A tyrosine on a helix of the UPF0147 protein ENI52_05330, from Thermoplasmata, lay at the centre of the site studied here, its ring shared by all the binding loops of a 122-residue nanobody.

The target, possibly a single domain of the protein, had this sequence: MKDEDLKKVFKMLDELSNDISVPRNIRRKAEEAKNILTGKEEPIDVRIASIISMFEELLSDPNIPTHGRTAIYYIISSLDSLTTS

The starting nanobody had this sequence: QVQLQESGGGLVQAGGSLRLSCAVSGSSFTNSLFGWYRQAPGKQREFVASIFARTLRKYRDSVKGRFTISRDNAKNTVYLQMNSLKPEDTAVYYCNAQVFTYGGGFSSDDYWGQGTQVTVSS

Backbone model:
Amino acid sequence: MKDEDLKKVFKMLDELSNDISVPRNIRRKAEEAKNILTGKEEPIDVRIASIISMFEELLSDPNIPTHGRTAIYYIISSLDSLTTS
Amino acid sequence: QVQLQESGGGLVQAGGSLRLSCAVSGSSFTNSLFGWYRQAPGKQREFVASIFARTLRKYRDSVKGRFTISRDNAKNTVYLQMNSLKPEDTAVYYCNAQVFTYGGGFSSDDYWGQGTQVTVSS
Repeated sequence: MKDEDLKKVFKMLDELSNDISVPRNIRRKAEEAKNILTGKEEPIDVRIASIISMFEELLSDPNIPTHGRTAIYYIISSLDSLTTS
Repeated sequence: QVQLQESGGGLVQAGGSLRLSCAVSGSSFTNSLFGWYRQAPGKQREFVASIFARTLRKYRDSVKGRFTISRDNAKNTVYLQMNSLKPEDTAVYYCNAQVFTYGGGFSSDDYWGQGTQVTVSS
């Protein structure tokens, strides 16, 4: 896992967490995801899987604004590509 | 430019099975939400099933347990396995892709195939 890839995901999460056009619960989950990503307690693949699961749960709400939904989908796809073996 | 081509439609008796395929070209397959929609004559197009990433699948209630959406990343193809078909499943089935991109922000675009006819006879 290269640090460059993780930095790109961190930047996307940071952008989402500061986007006031996105509901507060989504911004808070993005902030939580940043903390998980930089944590050291678990292997990186476990941390990525936890973030994917958390964001997939957000998608259960069909009323998420389009911009927020688009960001969530792209972040999931980016994280998923890092765990491809 | 993303292009979607459906195939696998046809005439089948009630209780039978068909497998629809959607070949995807011109885009990153892995950054997309794929869906199947259907439209019967005189009715609005309706959602059937969708798939995103490895585990996110959704189904219209009337097809749950009978239809299965899947994807093959190596072949850039999305499938709809349709079992226990009923006459009310008769429609033109359309493949849809919502392709997600990131560059100067997050964005997406929708693409549609031309459709494939499924006819279920009694």

No affinity or structure was measured; all the outcomes and contacts below are computed predictions. Residues are numbered sequentially along each chain, not by an antibody scheme.

That tyrosine, the target's Tyr73, met the binder's Leu33 in CDR1, Phe52 in CDR2 and Phe100 in CDR3. The neighbouring Tyr74 lay against the binder's Phe100, Tyr102 and Phe106, the last two also reaching the target's Met12. Polar links joined the binder's Asn31, Arg54 and Tyr102 to the target's Ser77, Asp80 and Glu15, respectively, while the binder's Leu56 rested on Glu56. Each mutant was made from the best design so far and compared with it.

With p.Phe100Tyr in CDR3, predicted affinity fell. Phenylalanine had nestled against the target's Thr70, Tyr73 and Tyr74, but the tyrosine could not be placed reliably. An added hydroxyl may be costly where it finds no partner, though the uncertain geometry left this a conjecture. Phe100 was retained.

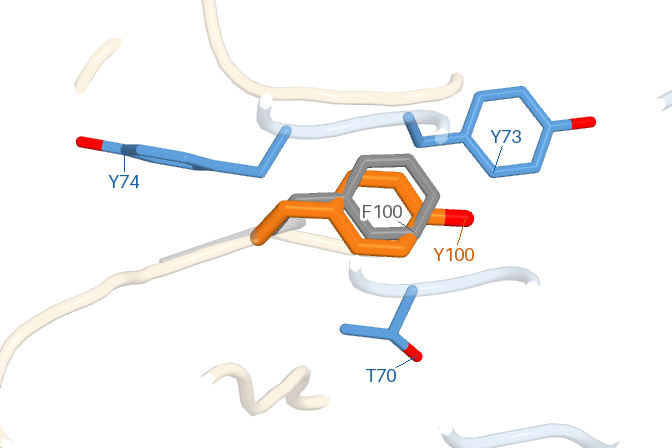
The p.Phe100Tyr substitution, with the old side chain in gray, the new one in orange and the target's Thr70, Tyr73 and Tyr74 in blue. Throughout, dashed lines are the polar contacts of just the one model drawn; the text goes by what most predictions agree on, which may be fewer bonds.

The CDR3 substitution p.Ser107Phe left predicted affinity about the same. Serine had only grazed the target's Thr70, and the much larger ring did no more. Extra hydrophobic surface offers little unless it is buried, and the serine stayed.

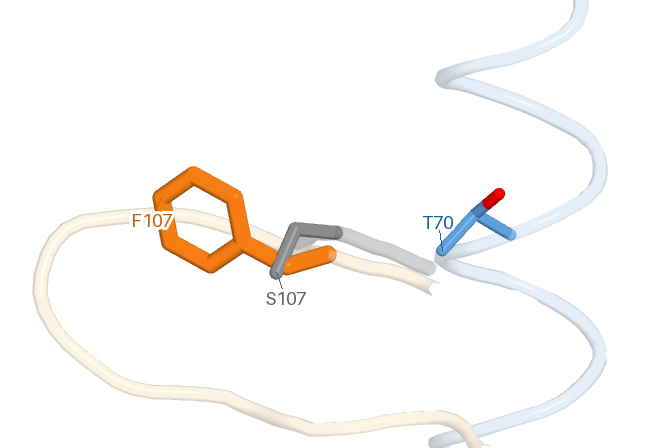
The p.Ser107Phe substitution beside the target's Thr70.

In CDR2, p.Phe52Leu raised predicted affinity. Leucine lay against the target's Tyr73 and Ile76, just as phenylalanine had, but its neighbours shifted. The binder's Asn31 gained contact with Tyr74, Ala53 met Asp80, and the Arg54 backbone formed a hydrogen bond to Asp80. In CDR3, Phe100 lost touch with the target's Thr70 and Phe106 with Ile75. The smaller side chain may have let CDR2 settle closer to the helix, and this mutant became the best design so far.

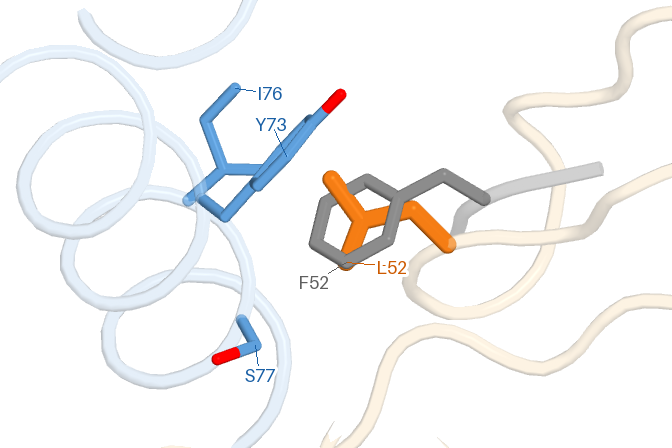
The p.Phe52Leu substitution with the target's Tyr73, Ile76 and Ser77.

Predicted affinity rose with p.Ser28Asp in CDR1. Neither serine nor aspartate made a lasting contact with the target, so the contacts did not explain the gain. An effect on loop conformation or long-range electrostatics was possible but unproven. Asp28 was carried forward.

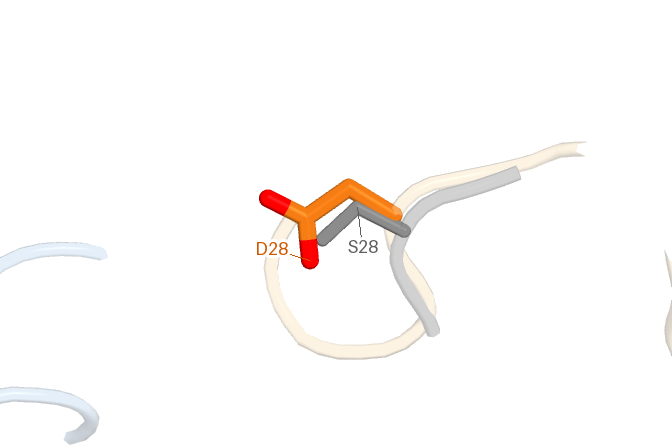
The p.Ser28Asp substitution, with no target residue near enough to be drawn.

Also in CDR1, p.Asn31His brought a rise in predicted affinity. Asparagine had touched the target's Tyr74 and hydrogen-bonded to Ser77. Histidine spread across Tyr74, Ser77 and Ser78 and made its hydrogen bond to Ser78 instead, while the binder's Phe100 and Phe106 both gained contact with the target's Thr70. An imidazole combines a flat face with polar nitrogens, which probably suited this mixed patch of aromatic ring and hydroxyls. His31 joined the best design so far.

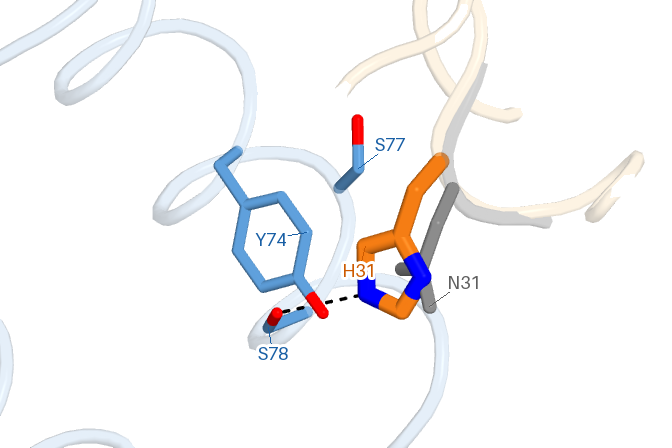
The p.Asn31His substitution with the target's Tyr74, Ser77 and Ser78.

The p.Leu52Val mutant showed essentially no change in predicted affinity. The shorter valine still met the target's Tyr73 but no longer reached Ile76. That contact was apparently dispensable at this position, provided a compact aliphatic group remained beside the tyrosine. Leu52 was kept.

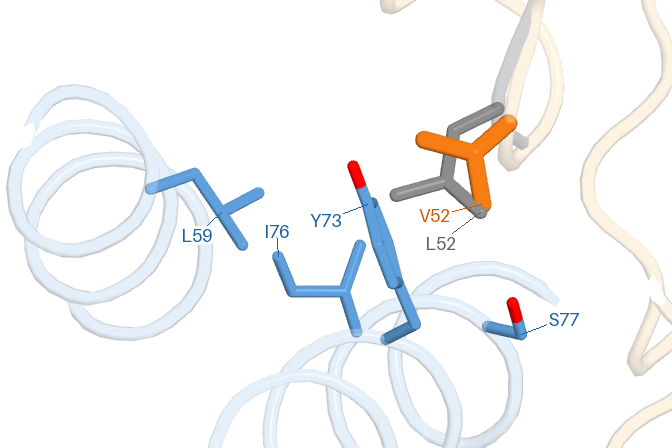
The p.Leu52Val substitution among the target's Leu59, Tyr73, Ile76 and Ser77.

For p.Thr101Leu in CDR3, predicted affinity held steady. Threonine and leucine alike only brushed the target's Tyr74. Although both adjacent binder residues were engaged with the target, this side chain seemed poorly placed to add anything, and the threonine remained.

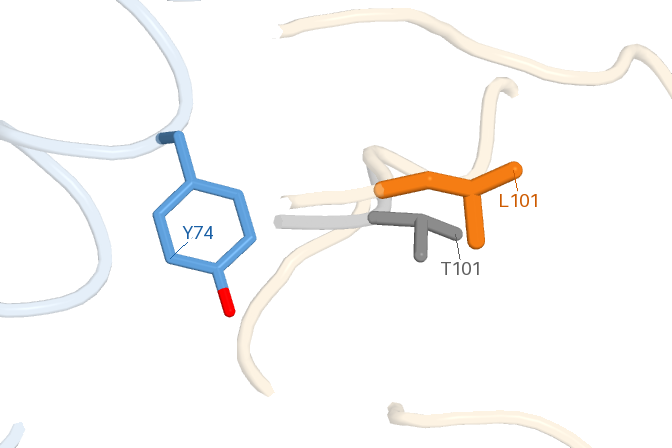
The p.Thr101Leu substitution near the target's Tyr74.

Predicted affinity fell sharply with p.Leu52Tyr. Tyrosine preserved leucine's contacts with the target's Tyr73 and Ile76, extended to Ser77, and formed hydrogen bonds to both Ser77 and the Tyr73 backbone. However, the binder's His31 switched its hydrogen bond from Ser78 to Ser77, and Phe100 came away from the target's Tyr74. The bulky ring probably crowded the interface at a cost that its new bonds could not repay. The mutant was discarded.

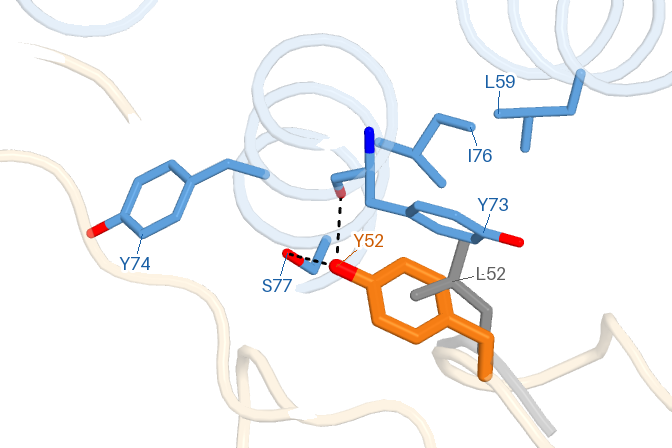
The p.Leu52Tyr substitution among the target's Leu59, Tyr73, Tyr74, Ile76 and Ser77.

In CDR1, p.Leu33Val caused a large fall in predicted affinity. Valine still touched the target's Tyr73, as leucine had, and the only contact lost was between the binder's Leu56 and the target's Ile76. That hardly accounted for so large an effect, although a shorter side chain, branched next to the backbone, may have fitted the ring less snugly. Leu33 stayed in place.

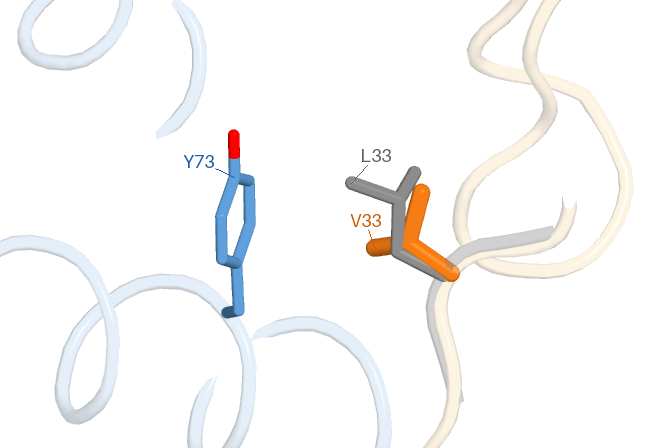
The p.Leu33Val substitution beside the target's Tyr73.

Introducing a positive charge through p.Ser107Lys made no appreciable difference to predicted affinity. Like serine, lysine merely skimmed the target's Thr70, and it formed no salt bridge. The substitution was not adopted.

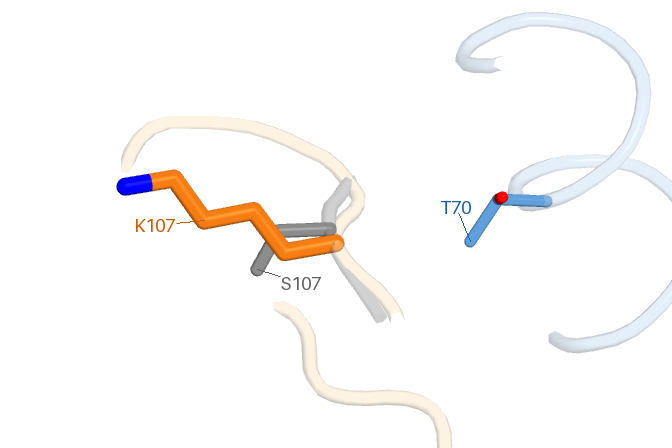
The p.Ser107Lys substitution beside the target's Thr70.

With p.Ala53Ile in CDR2, predicted affinity rose. Alanine had touched only the target's Asp80, whereas isoleucine also reached Ile76. The adjacent Arg54 of the binder gave up its packing and backbone-mediated hydrogen bonds with Asp80. Burying aliphatic surface against Ile76 apparently outweighed these exposed interactions, for which water competes. This mutant became the best design so far.

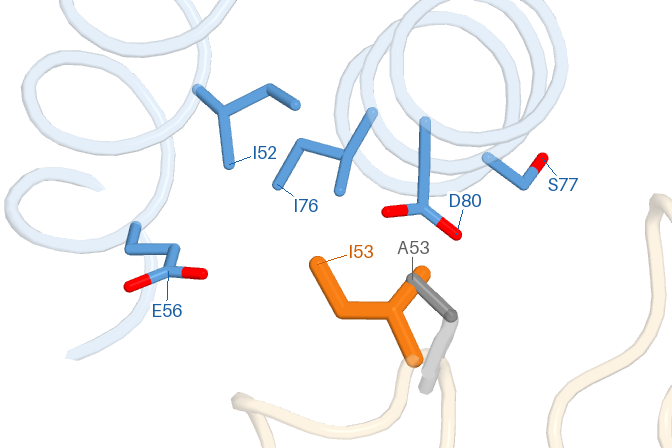
The p.Ala53Ile substitution among the target's Ile52, Glu56, Ile76, Ser77 and Asp80.

At the same position, p.Ile53Tyr sent predicted affinity steeply down. Tyrosine lay along the target's Asp80 and Ser81 and no longer met Ile76. The backbones of the binder's Arg54 and Thr55 gained hydrogen bonds to Asp80, and Leu52 picked up Ser77. The ring was probably too large for the space beside Ile76, and the added polar contacts did not compensate. Ile53 was retained.

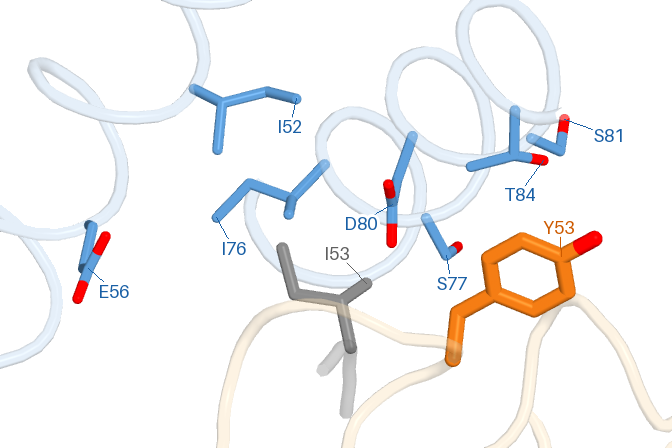
The p.Ile53Tyr substitution with nearby target residues, including Ile76, Asp80 and Ser81.

A fall in predicted affinity followed p.Leu33Glu. Where leucine had pressed against the target's Tyr73, glutamate made only glancing contact, and the binder's Leu56 parted from the target's Glu56. A carboxylate favors water over the face of an aromatic ring, which plausibly explained its retreat. The leucine was kept.

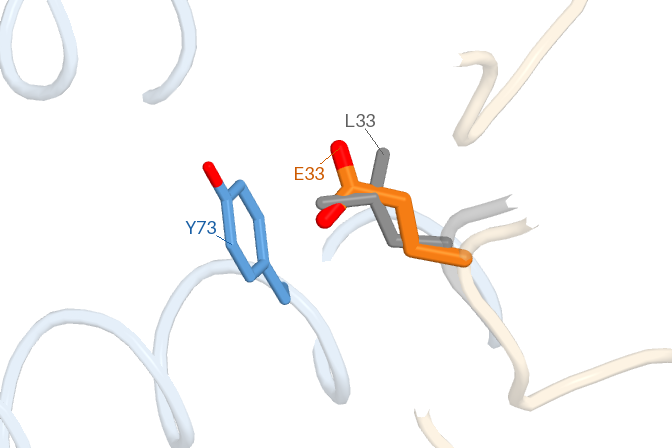
The p.Leu33Glu substitution beside the target's Tyr73.

The p.Phe100Leu substitution left predicted affinity nearly unchanged. Leucine held the contacts with the target's Tyr73 and Tyr74 but lost Thr70, while the binder's Phe106 regained the target's Ile75. Together with the earlier tyrosine mutant, this suggested that nonpolar character mattered more here than aromaticity. Phe100 remained in the design.

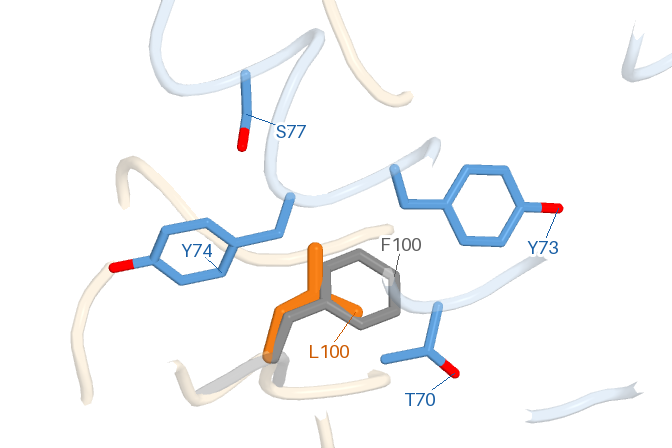
The p.Phe100Leu substitution among the target's Thr70, Tyr73, Tyr74 and Ser77.

Predicted affinity dropped with p.Tyr102Arg in CDR3. Tyrosine had rested against the target's Met12, Glu15 and Tyr74 while hydrogen-bonding to Glu15. Arginine still met Met12 and Tyr74, and engaged Glu15 through a salt bridge. A flexible, charged side chain is costly to immobilize and strip of water, and the ion pair probably failed to make up for the missing ring. Tyr102 was preserved.

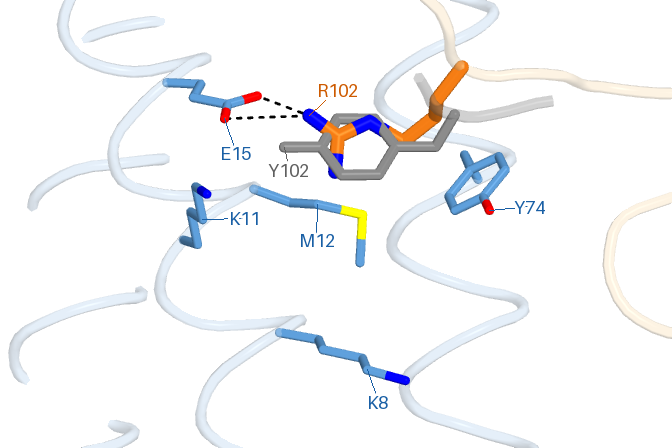
The p.Tyr102Arg substitution among the target's Lys8, Lys11, Met12, Glu15 and Tyr74.

When p.Leu52Tyr was tried with Ile53 now present, predicted affinity again fell sharply. Tyrosine kept leucine's contacts with the target's Tyr73 and Ile76 and added hydrogen bonds to Ser77 and the Tyr73 backbone, while the binder's His31 once more traded Ser78 for Ser77. The binder's Ile53 also reached Ser77, and Arg54 formed a salt bridge with the target's Asp80. The same outcome in a different background supported the inference that this position had little room for a ring. Leu52 was retained.

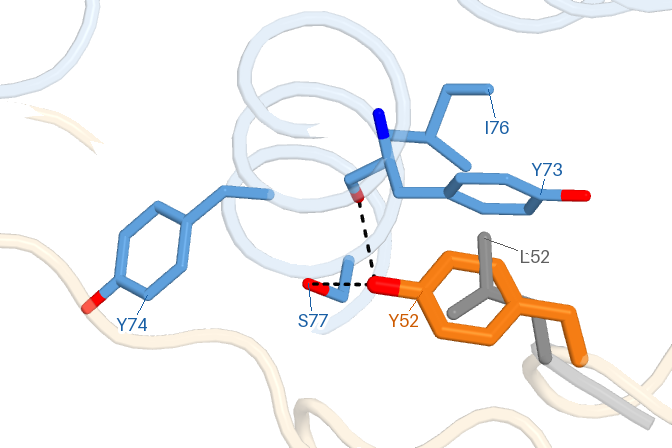
The p.Leu52Tyr substitution with the target's Tyr73, Tyr74, Ile76 and Ser77.

The p.Leu33Phe mutant had lower predicted affinity. Phenylalanine lay against the target's Tyr73 as leucine had, so the contacts alone offered no explanation. Since smaller, larger and charged replacements had all fared worse, leucine's particular shape seemed to matter, and it was kept.

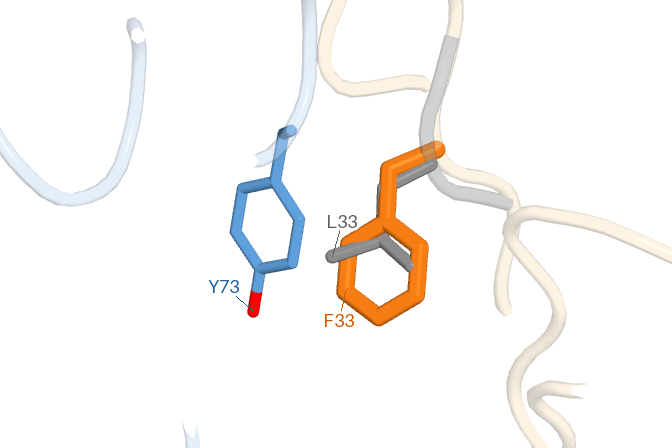
The p.Leu33Phe substitution beside the target's Tyr73.

With p.Ser107Thr, predicted affinity stayed about level. The added methyl group left the contact with the target's Thr70 as marginal as before, consistent with a position on the fringe of the interface. Ser107 remained.

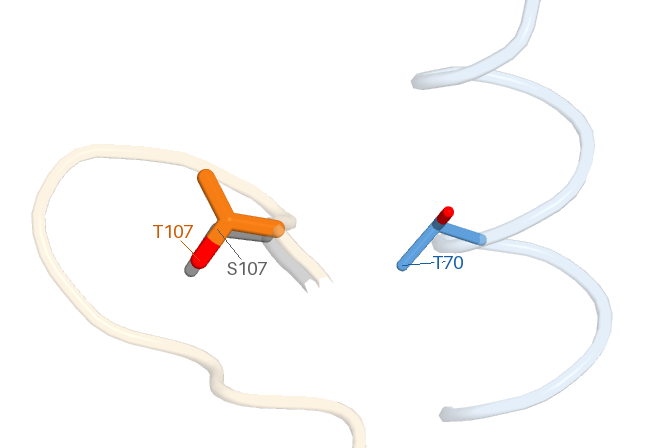
The p.Ser107Thr substitution beside the target's Thr70.

The best design overall carried p.Ser28Asp/p.Asn31His/p.Phe52Leu/p.Ala53Ile. Its predicted affinity was far above that of the starting nanobody, and its interface was modelled with confidence.

Its sequence was: QVQLQESGGGLVQAGGSLRLSCAVSGSDFTHSLFGWYRQAPGKQREFVASILIRTLRKYRDSVKGRFTISRDNAKNTVYLQMNSLKPEDTAVYYCNAQVFTYGGGFSSDDYWGQGTQVTVSS

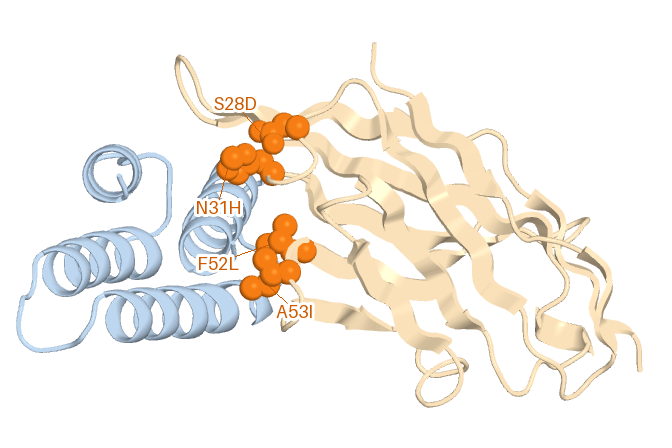
The whole final complex, with the target in pale blue, the binder in pale orange and the side chains that differ from the start as orange spheres.

For this target, the predictions favored closely fitted nonpolar side chains around Tyr73, Tyr74 and Ile76. On the binder, that meant leucine at 33, leucine or valine at 52, isoleucine at 53, and phenylalanine or leucine at 100. Mixed surfaces favored rings able to both pack and hydrogen-bond: histidine at binder position 31 for the target's Tyr74, Ser77 and Ser78, and tyrosine at 102 for Met12, Glu15 and Tyr74. The binder's Leu56 and Phe106 completed the interface but were never varied. Aspartate at 28 was favored for reasons that remained unclear, whereas positions 101 and 107 were indifferent to the replacements tried.

The predictions weighed against aromatic rings at binder positions 33 and 52, tyrosine at 53 or 100, valine or glutamate at 33, and arginine at 102. New hydrogen bonds and salt bridges did not rescue side chains that appeared to fit poorly, so the designs favored were those that matched the shape of the surface around the target's paired tyrosines.